# Notebook: a helical minibinder against a C-type lectin domain

Target: C-type lectin domain family 4 member E-like, from Clupeocephala, with the sequence MWRYFNHSLYHIGFQWGNWSQSRQYCREKSADLVIINSREEQEFVDSLSKGSFASFWIGLTDRDTEGVWKWVDGTALNTGYWDGGSPSNLNGNEDCVATDHNFYSLKSWNAVSCSNRLSLICEKRLF

Starting binder: SDDEVEEYLGADPDEMSREELEEAMRRMLRFLAKKPGISPQRLRPFRKYLEYGSIEDLRRGVRLLQAMVREQ

A model of the two together, with the target as the first chain:
């Protein structure tokens, strides 16, 4: 099922796959992993995840250059909605970003290993 | 331990108090956290709902954890 918000369609997939598998799933639906570039979009995405008990891949990674976060469309991260303590300085193994509902804040993102098997959120721009 | 987790698999979340739901979730999360195929990120949402969720959230959480435990 696809939800409309601000000129895009959004789909929540409860499949469990790594980041690349999840991206491929979205691309097979003529979409990509979600790109979040406004507070309003972050609020909407958070509303989709509430009550699901799942973590969801989003379209953000620093695999090309460690510490440089880029969206799946190649644009750089501007404003991040990072949960406390993320991204951490543990090591370079946490190169992909997931989100899960945070009860007290819009800061819901975590940098995690791209090999985690998680659910996903796809976005398809209508234009 | 593992035998205490088995006791929770037969429980009906709709018949449990909030305190019983919380204890069941803590026990099942502890069990699942030891399993090599279960990453901390997969369990993270359950811990947030354990701390901040409504009793209805806890009932849903227990049902999901029961299913995950049975798969092990």
């Amino acid at each position: 099922m696809w939800r409309y918000f601000n000129h895009s369609l959004y789909h929540i997939g409860f499949q469990w796959g790594n980041w690349s598998q999840s991206r491929q799933y979205c691309r097979e639906k003529s979409a990509d992993l979600v790109i979040i570039n406004s507070r309003e979009e972050q609020e909407f995405v958070d509303s989709l995840s509430k009550g699901s008990f799942a973590s969801f891949w989003i379209g953000l990674t620093d695999r090309d250059t460690e510490g440089v976060w880029k969206w799946v469309d190649g644009t750089a991260l501007n404003t991040g909605y990072w949960d406390g303590g993320s991204p951490s300085n543990l090591n370079g193994n946490e190169d992909c970003v997931a989100t899960d509902h945070n009860f007290y804040s819009l800061k819901s993102w975590n940098a995690v290993s791209c090999s985690n098997r998680l659910s996903l959120i796809c976005e398809k721009r209508l234009f | 331990s593992d035998d205490e987790v088995e006791e929770y698999l037969g429980a009906d979340p709709d018949e449990m108090s909030r305190e019983e739901l919380e204890e069941a979730m803590r026990r099942m999360l502890r069990f699942l956290a030891k399993k090599p195929g279960i990453s901390p990120q997969r369990l993270r949402p359950f811990r947030k709902y354990l701390e901040y969720g409504s009793i209805e959230d806890l009932r849903r959480g227990v049902r999901l954890l029961q299913a995950m435990v049975r798969e092990q």

The structures and the binding outcomes in this document are both computed by models, not measured, and should not be read as experimental findings.

## R44, Q41 and the loops they face

Step 1 made two substitutions in the binder, R44Y and D57S. Our model suggests that together they strongly hinder recognition of the target, so the template stayed as it was. R44, on helix 3, had formed salt bridges with the target's D83 and D100 and packed against D100. D57, on helix 4, only grazed the target's F53. The variant's pose was too uncertain to read new contacts from. Tyrosine carries no positive charge to offer two aspartates, which may explain much of the loss, though D57S was not tested apart from it.

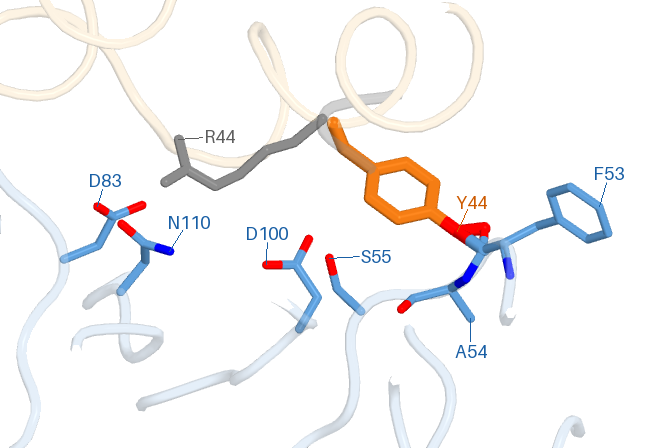
Close-up of R44Y near the target's D83, D100 and N110, with the old side chain gray, the new one orange and the target's residues blue. Only one of the repeated predictions is pictured each time, with dashes for its possible hydrogen bonds; the description keeps to bonds found in a majority of the models.

Step 2 returned to the template with Q41H and Y49F, both on helix 3. Entry type: variant. Change: Q41H with Y49F. Verdict: predicted to be strongly destabilizing for binding. The template was kept. Q41 had hydrogen-bonded to the target's S55 through both its backbone and its side chain, while packing on S55, V112 and L118. Y49 had hydrogen-bonded to the backbone of G51 and packed on G51, F53 and F103. No reliable pose came back for the pair. Histidine lacks glutamine's amide and may not replace its bonds to S55, but the two changes cannot be separated here.

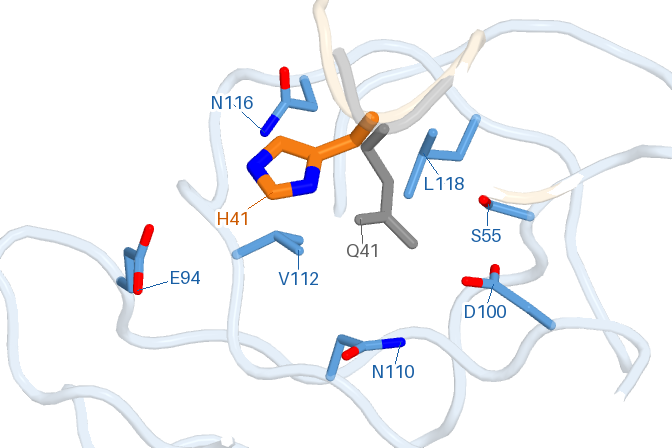
Close-up of Q41H near the target's S55, N110, V112, N116 and L118.

Step 3 combined R44E on helix 3 with L64K on helix 4. The R44E, L64K form of the binder is predicted to grip the target far less tightly, and the template did not change. R44 had paired with D83 and D100, and L64 had packed on F53. Where the new side chains would settle could not be predicted with confidence. A likely reason is charge: glutamate would bring a negative group towards two target aspartates. Lysine in place of a greasy leucine beside F53 may have added to the cost.

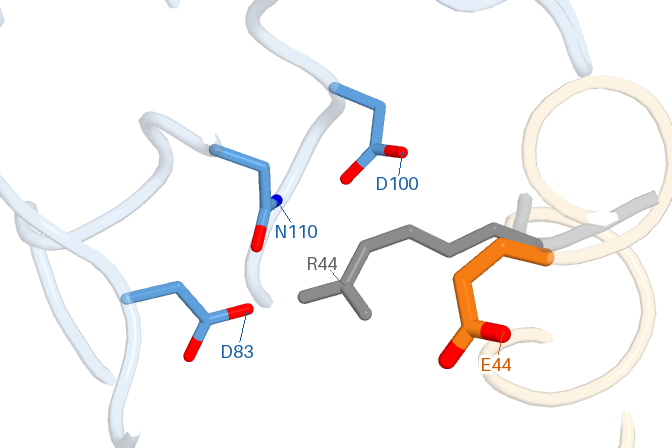
Close-up of R44E, laid onto the earlier design's pose, near the target's D83, D100 and N110.

## The turn between helices 3 and 4

Step 4 tried G53W, in the loop between the two helices, and R60Y, on helix 4. In the model's ranking, G53W with R60Y likely disfavors complex formation, by a wide margin, so neither was carried forward. G53 had made only marginal contact with the target's F103, and R60 had packed on F53. The variant gave no trustworthy pose. Tryptophan is far larger than glycine and may not fit in this tight turn, but R60Y could also share the blame.

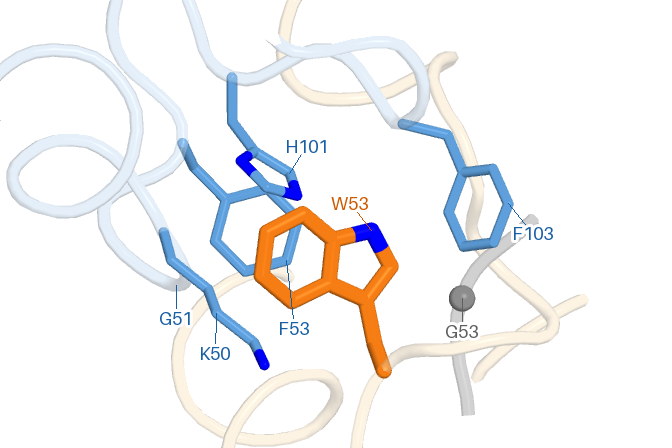
Close-up of G53W near the target's K50, G51, F53, H101 and F103.

Step 5 paired E51R, near the end of helix 3, with R60Q on helix 4. Our model suggests that this pair enhances recognition of the target, and both substitutions became part of the template. Residue 51 had no lasting contact with the target before or after. At position 60, glutamine packed on F53 just as arginine had. The contacts therefore do not explain the gain, and nothing here shows which substitution brought it.

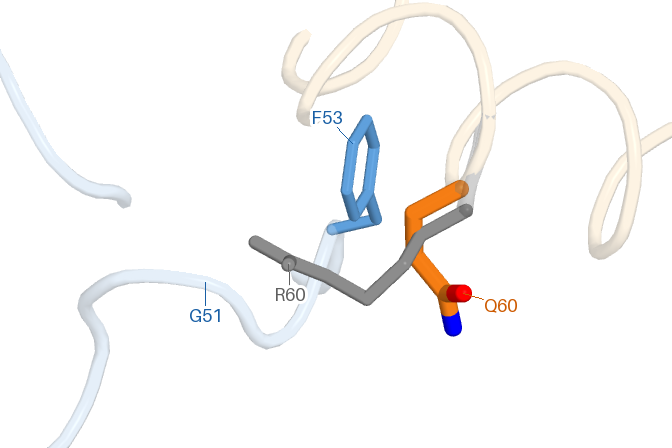
Close-up of R60Q near the target's G51 and F53.

## The helix 3 face over D100

Step 6 placed Q41N and P45F on the new template. Entry type: variant. Change: Q41N with P45F. Verdict: predicted to be strongly destabilizing for binding. The template stood. Q41 had kept its backbone and side-chain hydrogen bonds to S55, with a further bond to D100, and P45 had packed on F53, A54, S55 and D100. The new arrangement could not be modelled confidently. Asparagine keeps the amide on a shorter side chain, so it may fall short of Q41's partners; the much bulkier phenylalanine at 45 is an equally open suspect.

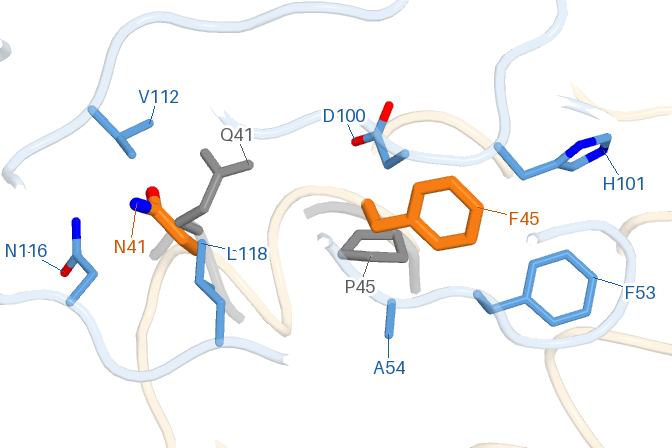
Close-up of Q41N and P45F near the target's F53, A54, D100, V112, N116 and L118.

Step 7 made one substitution, K48E, on helix 3. The K48E form of the binder is predicted to grip the target far less tightly, so lysine stayed. K48 had formed a salt bridge with D100, hydrogen-bonded to the backbone of H101 and packed on F103. The variant had no dependable pose. Since this change stood alone, the predicted loss belongs to it, and the probable cause is repulsion between the new negative charge and the target's acidic D100.

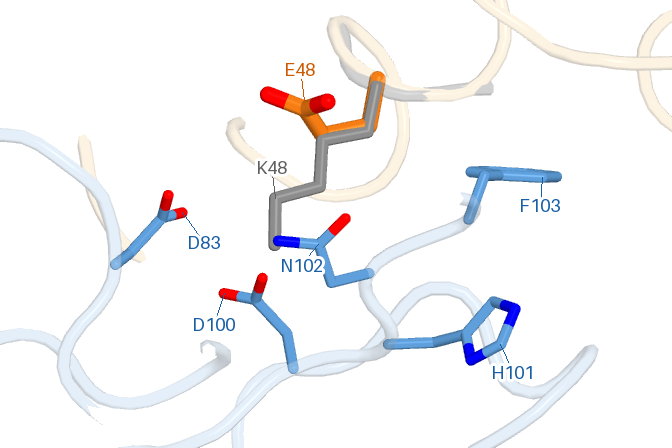
Close-up of K48E, laid onto the earlier design's pose, near the target's D83, D100, H101, N102 and F103.

Step 8 joined R44S to F46Y, both on helix 3. The pair likely disfavors complex formation, with a large predicted loss, and was not adopted. R44 had held its salt bridges to D83 and D100, and F46 had packed on F53. The model settled on no clear pose for the variant. Serine is short and uncharged, so it could not replace arginine's salt bridges. What F46Y contributed remains unknown.

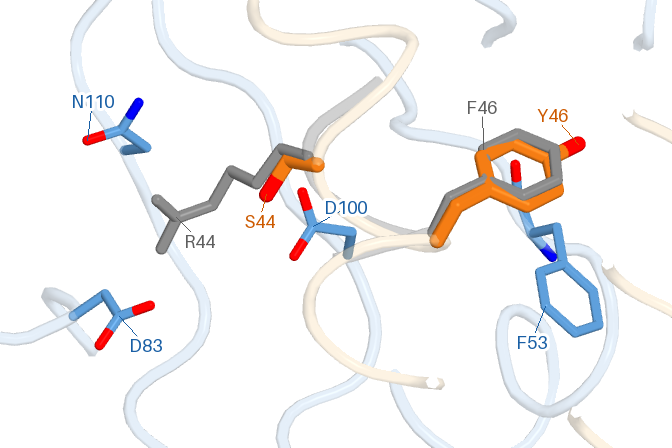
Close-up of R44S and F46Y, laid onto the earlier design's pose, near the target's F53, D83, D100 and N110.

## The aromatic patch at F103 and Y104

Step 9 changed two neighbors on helix 3, K48V and Y49H. Our model suggests that the pair does not noticeably affect recognition of the target, and the template was left alone. V48 gave up the salt bridge with D100 and the bond to H101's backbone, but packed on N102 and F103. H49 lost the bond to G51's backbone and still packed on F53 and F103. Q41 and R44 also lost some contact with S55 and D100. Retained packing on the aromatic residues may have offset the missing polar contacts.

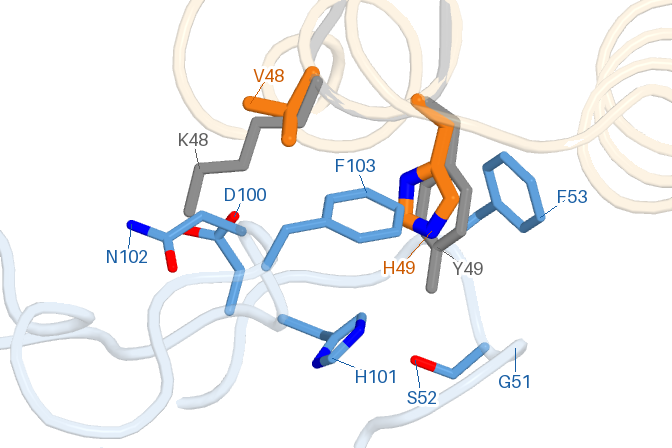
Close-up of K48V and Y49H near the target's G51, F53, D100, H101, N102 and F103.

Step 10 tested Y52F, late in helix 3. Entry type: variant. Change: Y52F. Verdict: predicted to be neutral for binding. The template kept its tyrosine. Both side chains packed on the target's F103 and Y104. The tyrosine's hydroxyl had no recorded bond to the target, so removing it probably cost little; the aromatic ring appears to do the work here.

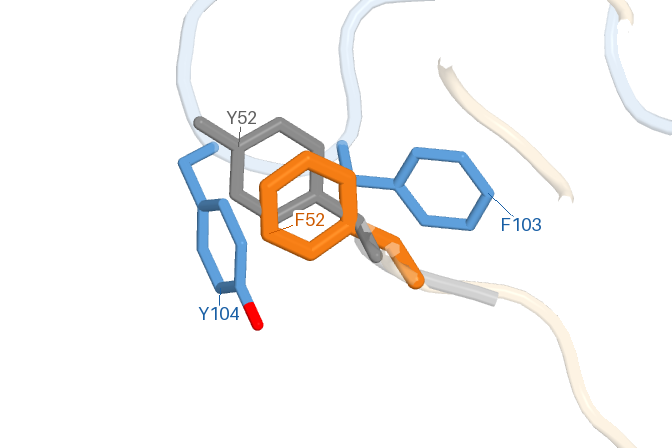
Close-up of Y52F near the target's F103 and Y104.

## W16, S55 and G51

Step 11 made the single substitution R42I, on helix 3. The R42I form of the binder is predicted to grip the target more tightly, and isoleucine entered the template. Arginine had packed on the target's W16, and isoleucine did the same. Q41's hydrogen bond to D100 disappeared, yet the design still ranked better. An uncharged, greasy side chain may simply suit tryptophan's large aromatic surface better than a charged one.

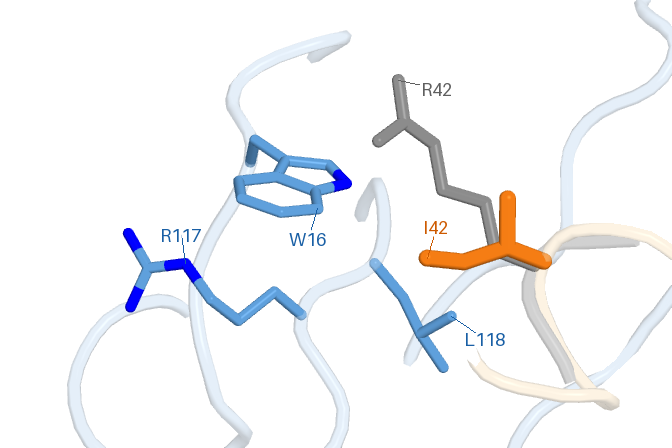
Close-up of R42I near the target's W16, R117 and L118.

Step 12 combined Q41E on helix 3 with D57V on helix 4. By the model's estimate, the pair likely disfavors complex formation, and heavily, so it was dropped. In this template Q41 bonded to S55 through its backbone and to S55 and N110 through its side chain, besides packing on S55, V112 and L118. D57 still just grazed F53. No firm pose emerged for the variant. Glutamate is close to glutamine in size but negatively charged, which may be unwelcome near D100. The effect of D57V was not isolated.

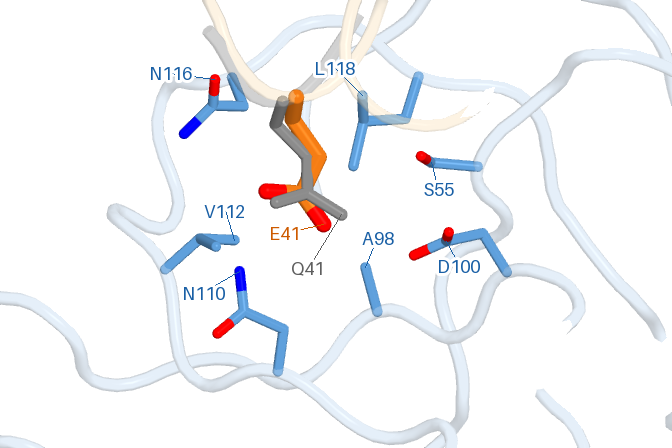
Close-up of Q41E, laid onto the earlier design's pose, near the target's S55, D100, N110, V112, N116 and L118.

Step 13 paired Y49F on helix 3 with R59K on helix 4. Our model suggests that they strongly hinder recognition of the target, and the template stayed put. This time the pose was clear. F49 lost the hydrogen bond to G51's backbone but packed on G51, S52, F53 and F103, and K48 gained a bond to D100's backbone. Residue 59 had no lasting contact either way. The lost bond is a tempting reason, but Y49H lost it in step 9 at no predicted cost, so the contacts do not settle the matter.

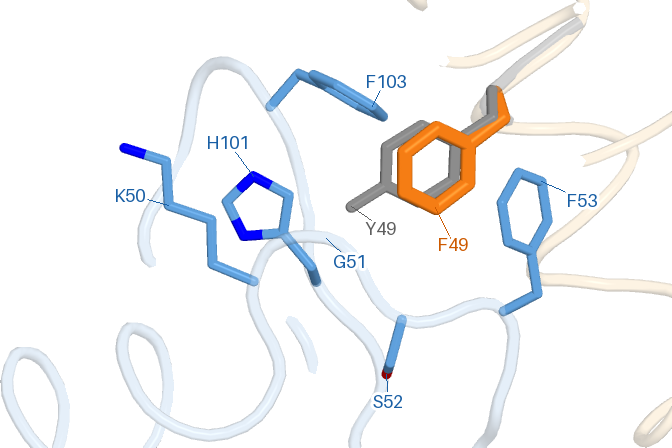
Close-up of Y49F near the target's K50, G51, S52, F53, H101 and F103.

Step 14 tried Q41L alone. Entry type: variant. Change: Q41L. Verdict: predicted to be strongly destabilizing for binding. Glutamine remained in the template. L41 packed on V112 and N116, but the hydrogen bonds to S55 and N110 were gone, as was the packing on S55 and L118. R44 also stopped packing on D100. Leucine's side chain cannot hydrogen-bond, which probably accounts for much of the loss at this partly polar spot.

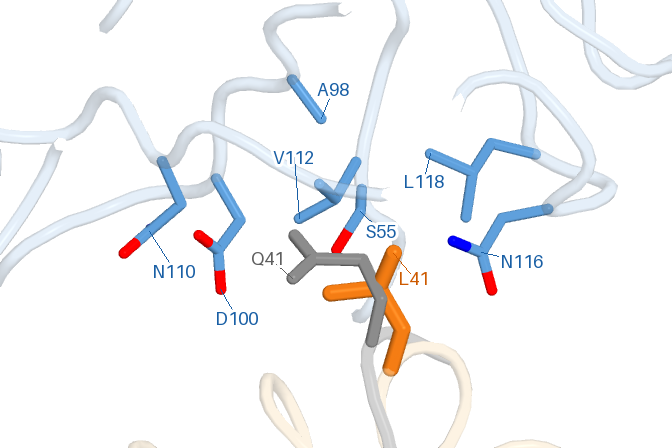
Close-up of Q41L near the target's S55, A98, N110, V112, N116 and L118.

## The surface around F53

Step 15 put two tyrosines on helix 4, D57Y and L64Y. The D57Y, L64Y form of the binder is predicted to grip the target far less tightly, and neither tyrosine was kept. D57 had brushed F53 and L64 had packed on it. The variant's placement was unclear. Two bulky rings may crowd the area around F53, although the contacts cannot confirm this or divide the loss between them.

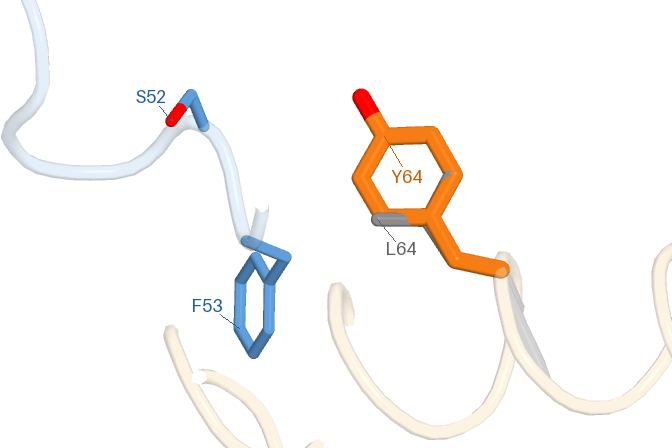
Close-up of L64Y, laid onto the earlier design's pose, near the target's S52 and F53.

Step 16 set F46P beside Y52R, both within helix 3. The pair likely disfavors complex formation, with a large loss in the prediction, and the template was unchanged. F46 had packed on F53, and Y52 on F103 and Y104. The model offered no pose worth trusting. Proline tends to disrupt helices, so F46P may have disturbed the helix that carries most of the interface. Y52R, which removed an aromatic ring, may also have contributed.

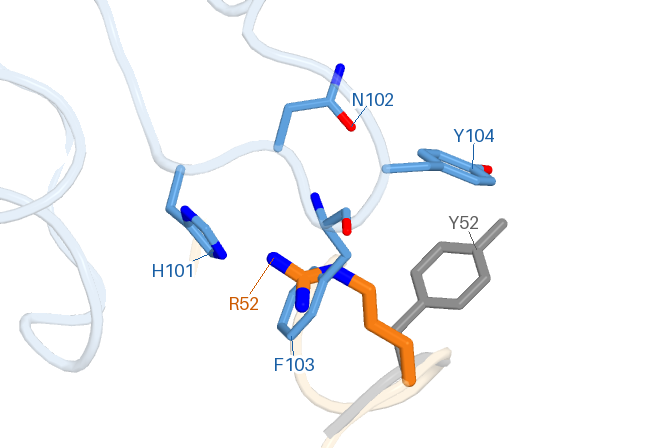
Close-up of Y52R, laid onto the earlier design's pose, near the target's H101, N102, F103 and Y104.

Step 17 changed adjacent helix 3 residues, P45L and F46W. Our model suggests that the pair strongly hinders recognition of the target, and the template held. L45 kept P45's packing on F53, A54 and D100. W46 still packed on F53, and its backbone gained a hydrogen bond there. Elsewhere, Q41 lost its backbone bond to S55 and its bond to N110 while gaining one to D100, I42 began packing on L118, and R44 lost its salt bridge with D83. The loss of these neighboring polar contacts may outweigh the local gains.

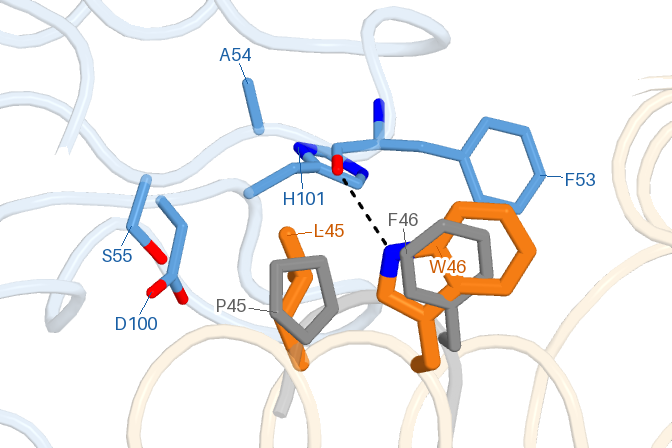
Close-up of P45L and F46W near the target's F53, A54, S55, D100 and H101.

## The W16 edge

Step 18 made P40D and I42A, near the start of helix 3. Entry type: variant. Change: P40D with I42A. Verdict: predicted to be stabilizing for binding. Both entered the template. Residue 40 had no lasting target contact before or after, and A42 still packed on W16. Q41 gained packing on A98 and a hydrogen bond to D100. S39 exchanged its hydrogen bond to N116 for packing, and K48 lost its salt bridge with D83. These mixed changes do not clearly explain the improvement, and neither substitution can claim it alone.

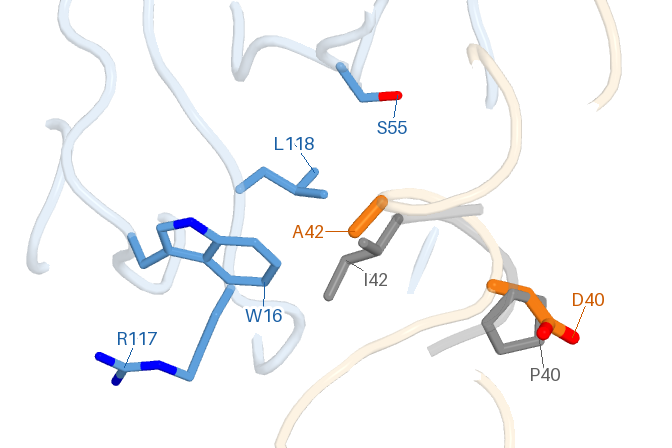
Close-up of P40D and I42A near the target's W16, S55, R117 and L118.

Step 19 tried A42D with K48I, both on helix 3. The double variant is predicted to grip the target far less tightly, and was set aside. A42 had packed on W16; K48 had bridged to D100, bonded to H101's backbone and packed on F103. No sound pose was found. Aspartate's charge is a poor match for W16's aromatic surface, which may be the larger problem, since K48V had been tolerated alongside Y49H. K48I was not tested alone, however.

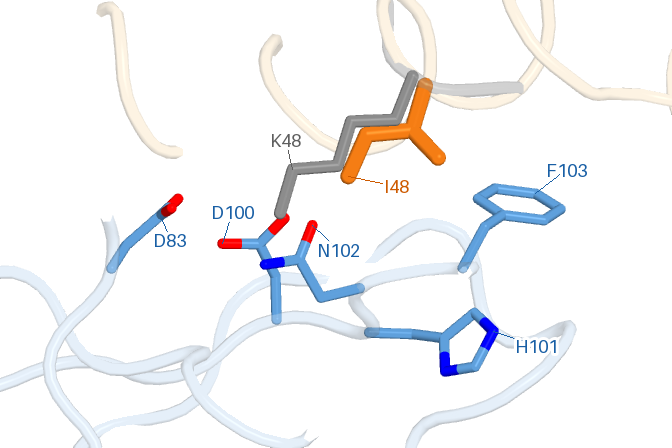
Close-up of K48I, laid onto the earlier design's pose, near the target's D83, D100, H101, N102 and F103.

## The finished design

The best design overall was the template from step 18, which carries P40D, R42A, E51R and R60Q relative to the start. It is predicted to bind far better than the starting binder, with a confident modelled interface.

Final binder: SDDEVEEYLGADPDEMSREELEEAMRRMLRFLAKKPGISDQALRPFRKYLRYGSIEDLRQGVRLLQAMVREQ

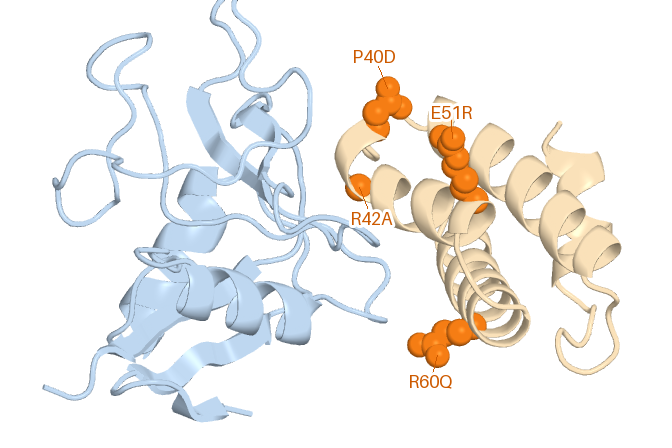
The whole final complex, with the target pale blue, the binder pale orange and the side chains that differ from the start shown as orange spheres.

## What this target wants from a binder

The predictions favor a helix that brings polar, positive and aromatic side chains to separate parts of the site. Q41 is the clearest polar position. Leucine alone was costly there, and histidine, asparagine and glutamate all failed in pairs, so glutamine, with its bonds to S55, is the side chain to keep.

Near D83 and D100, the predictions favor positive charge and disfavor negative charge. Every replacement of R44 came with a large loss, though always beside a second substitution. K48 is more flexible: glutamate alone was costly, while valine was tolerated together with Y49H.

Around F53, F103 and Y104, packing matters. Position 52 needs an aromatic ring but not a hydroxyl. F46, P45 and L64 are best left alone, since every pair that changed them ranked far worse, though none was tested singly. Y49 is less clear: phenylalanine appeared in two poor pairs, histidine in a neutral one. Glutamine at 60 kept its packing on F53 within a favorable pair.

Against W16, the predictions favor a small or greasy uncharged residue at position 42. Isoleucine improved on arginine by itself, alanine did well alongside P40D, and aspartate appeared in a poor pair. Things to avoid are acidic side chains facing D83 and D100, proline inside helix 3, and bulk in the turn at G53, the last two with the doubt that paired changes leave.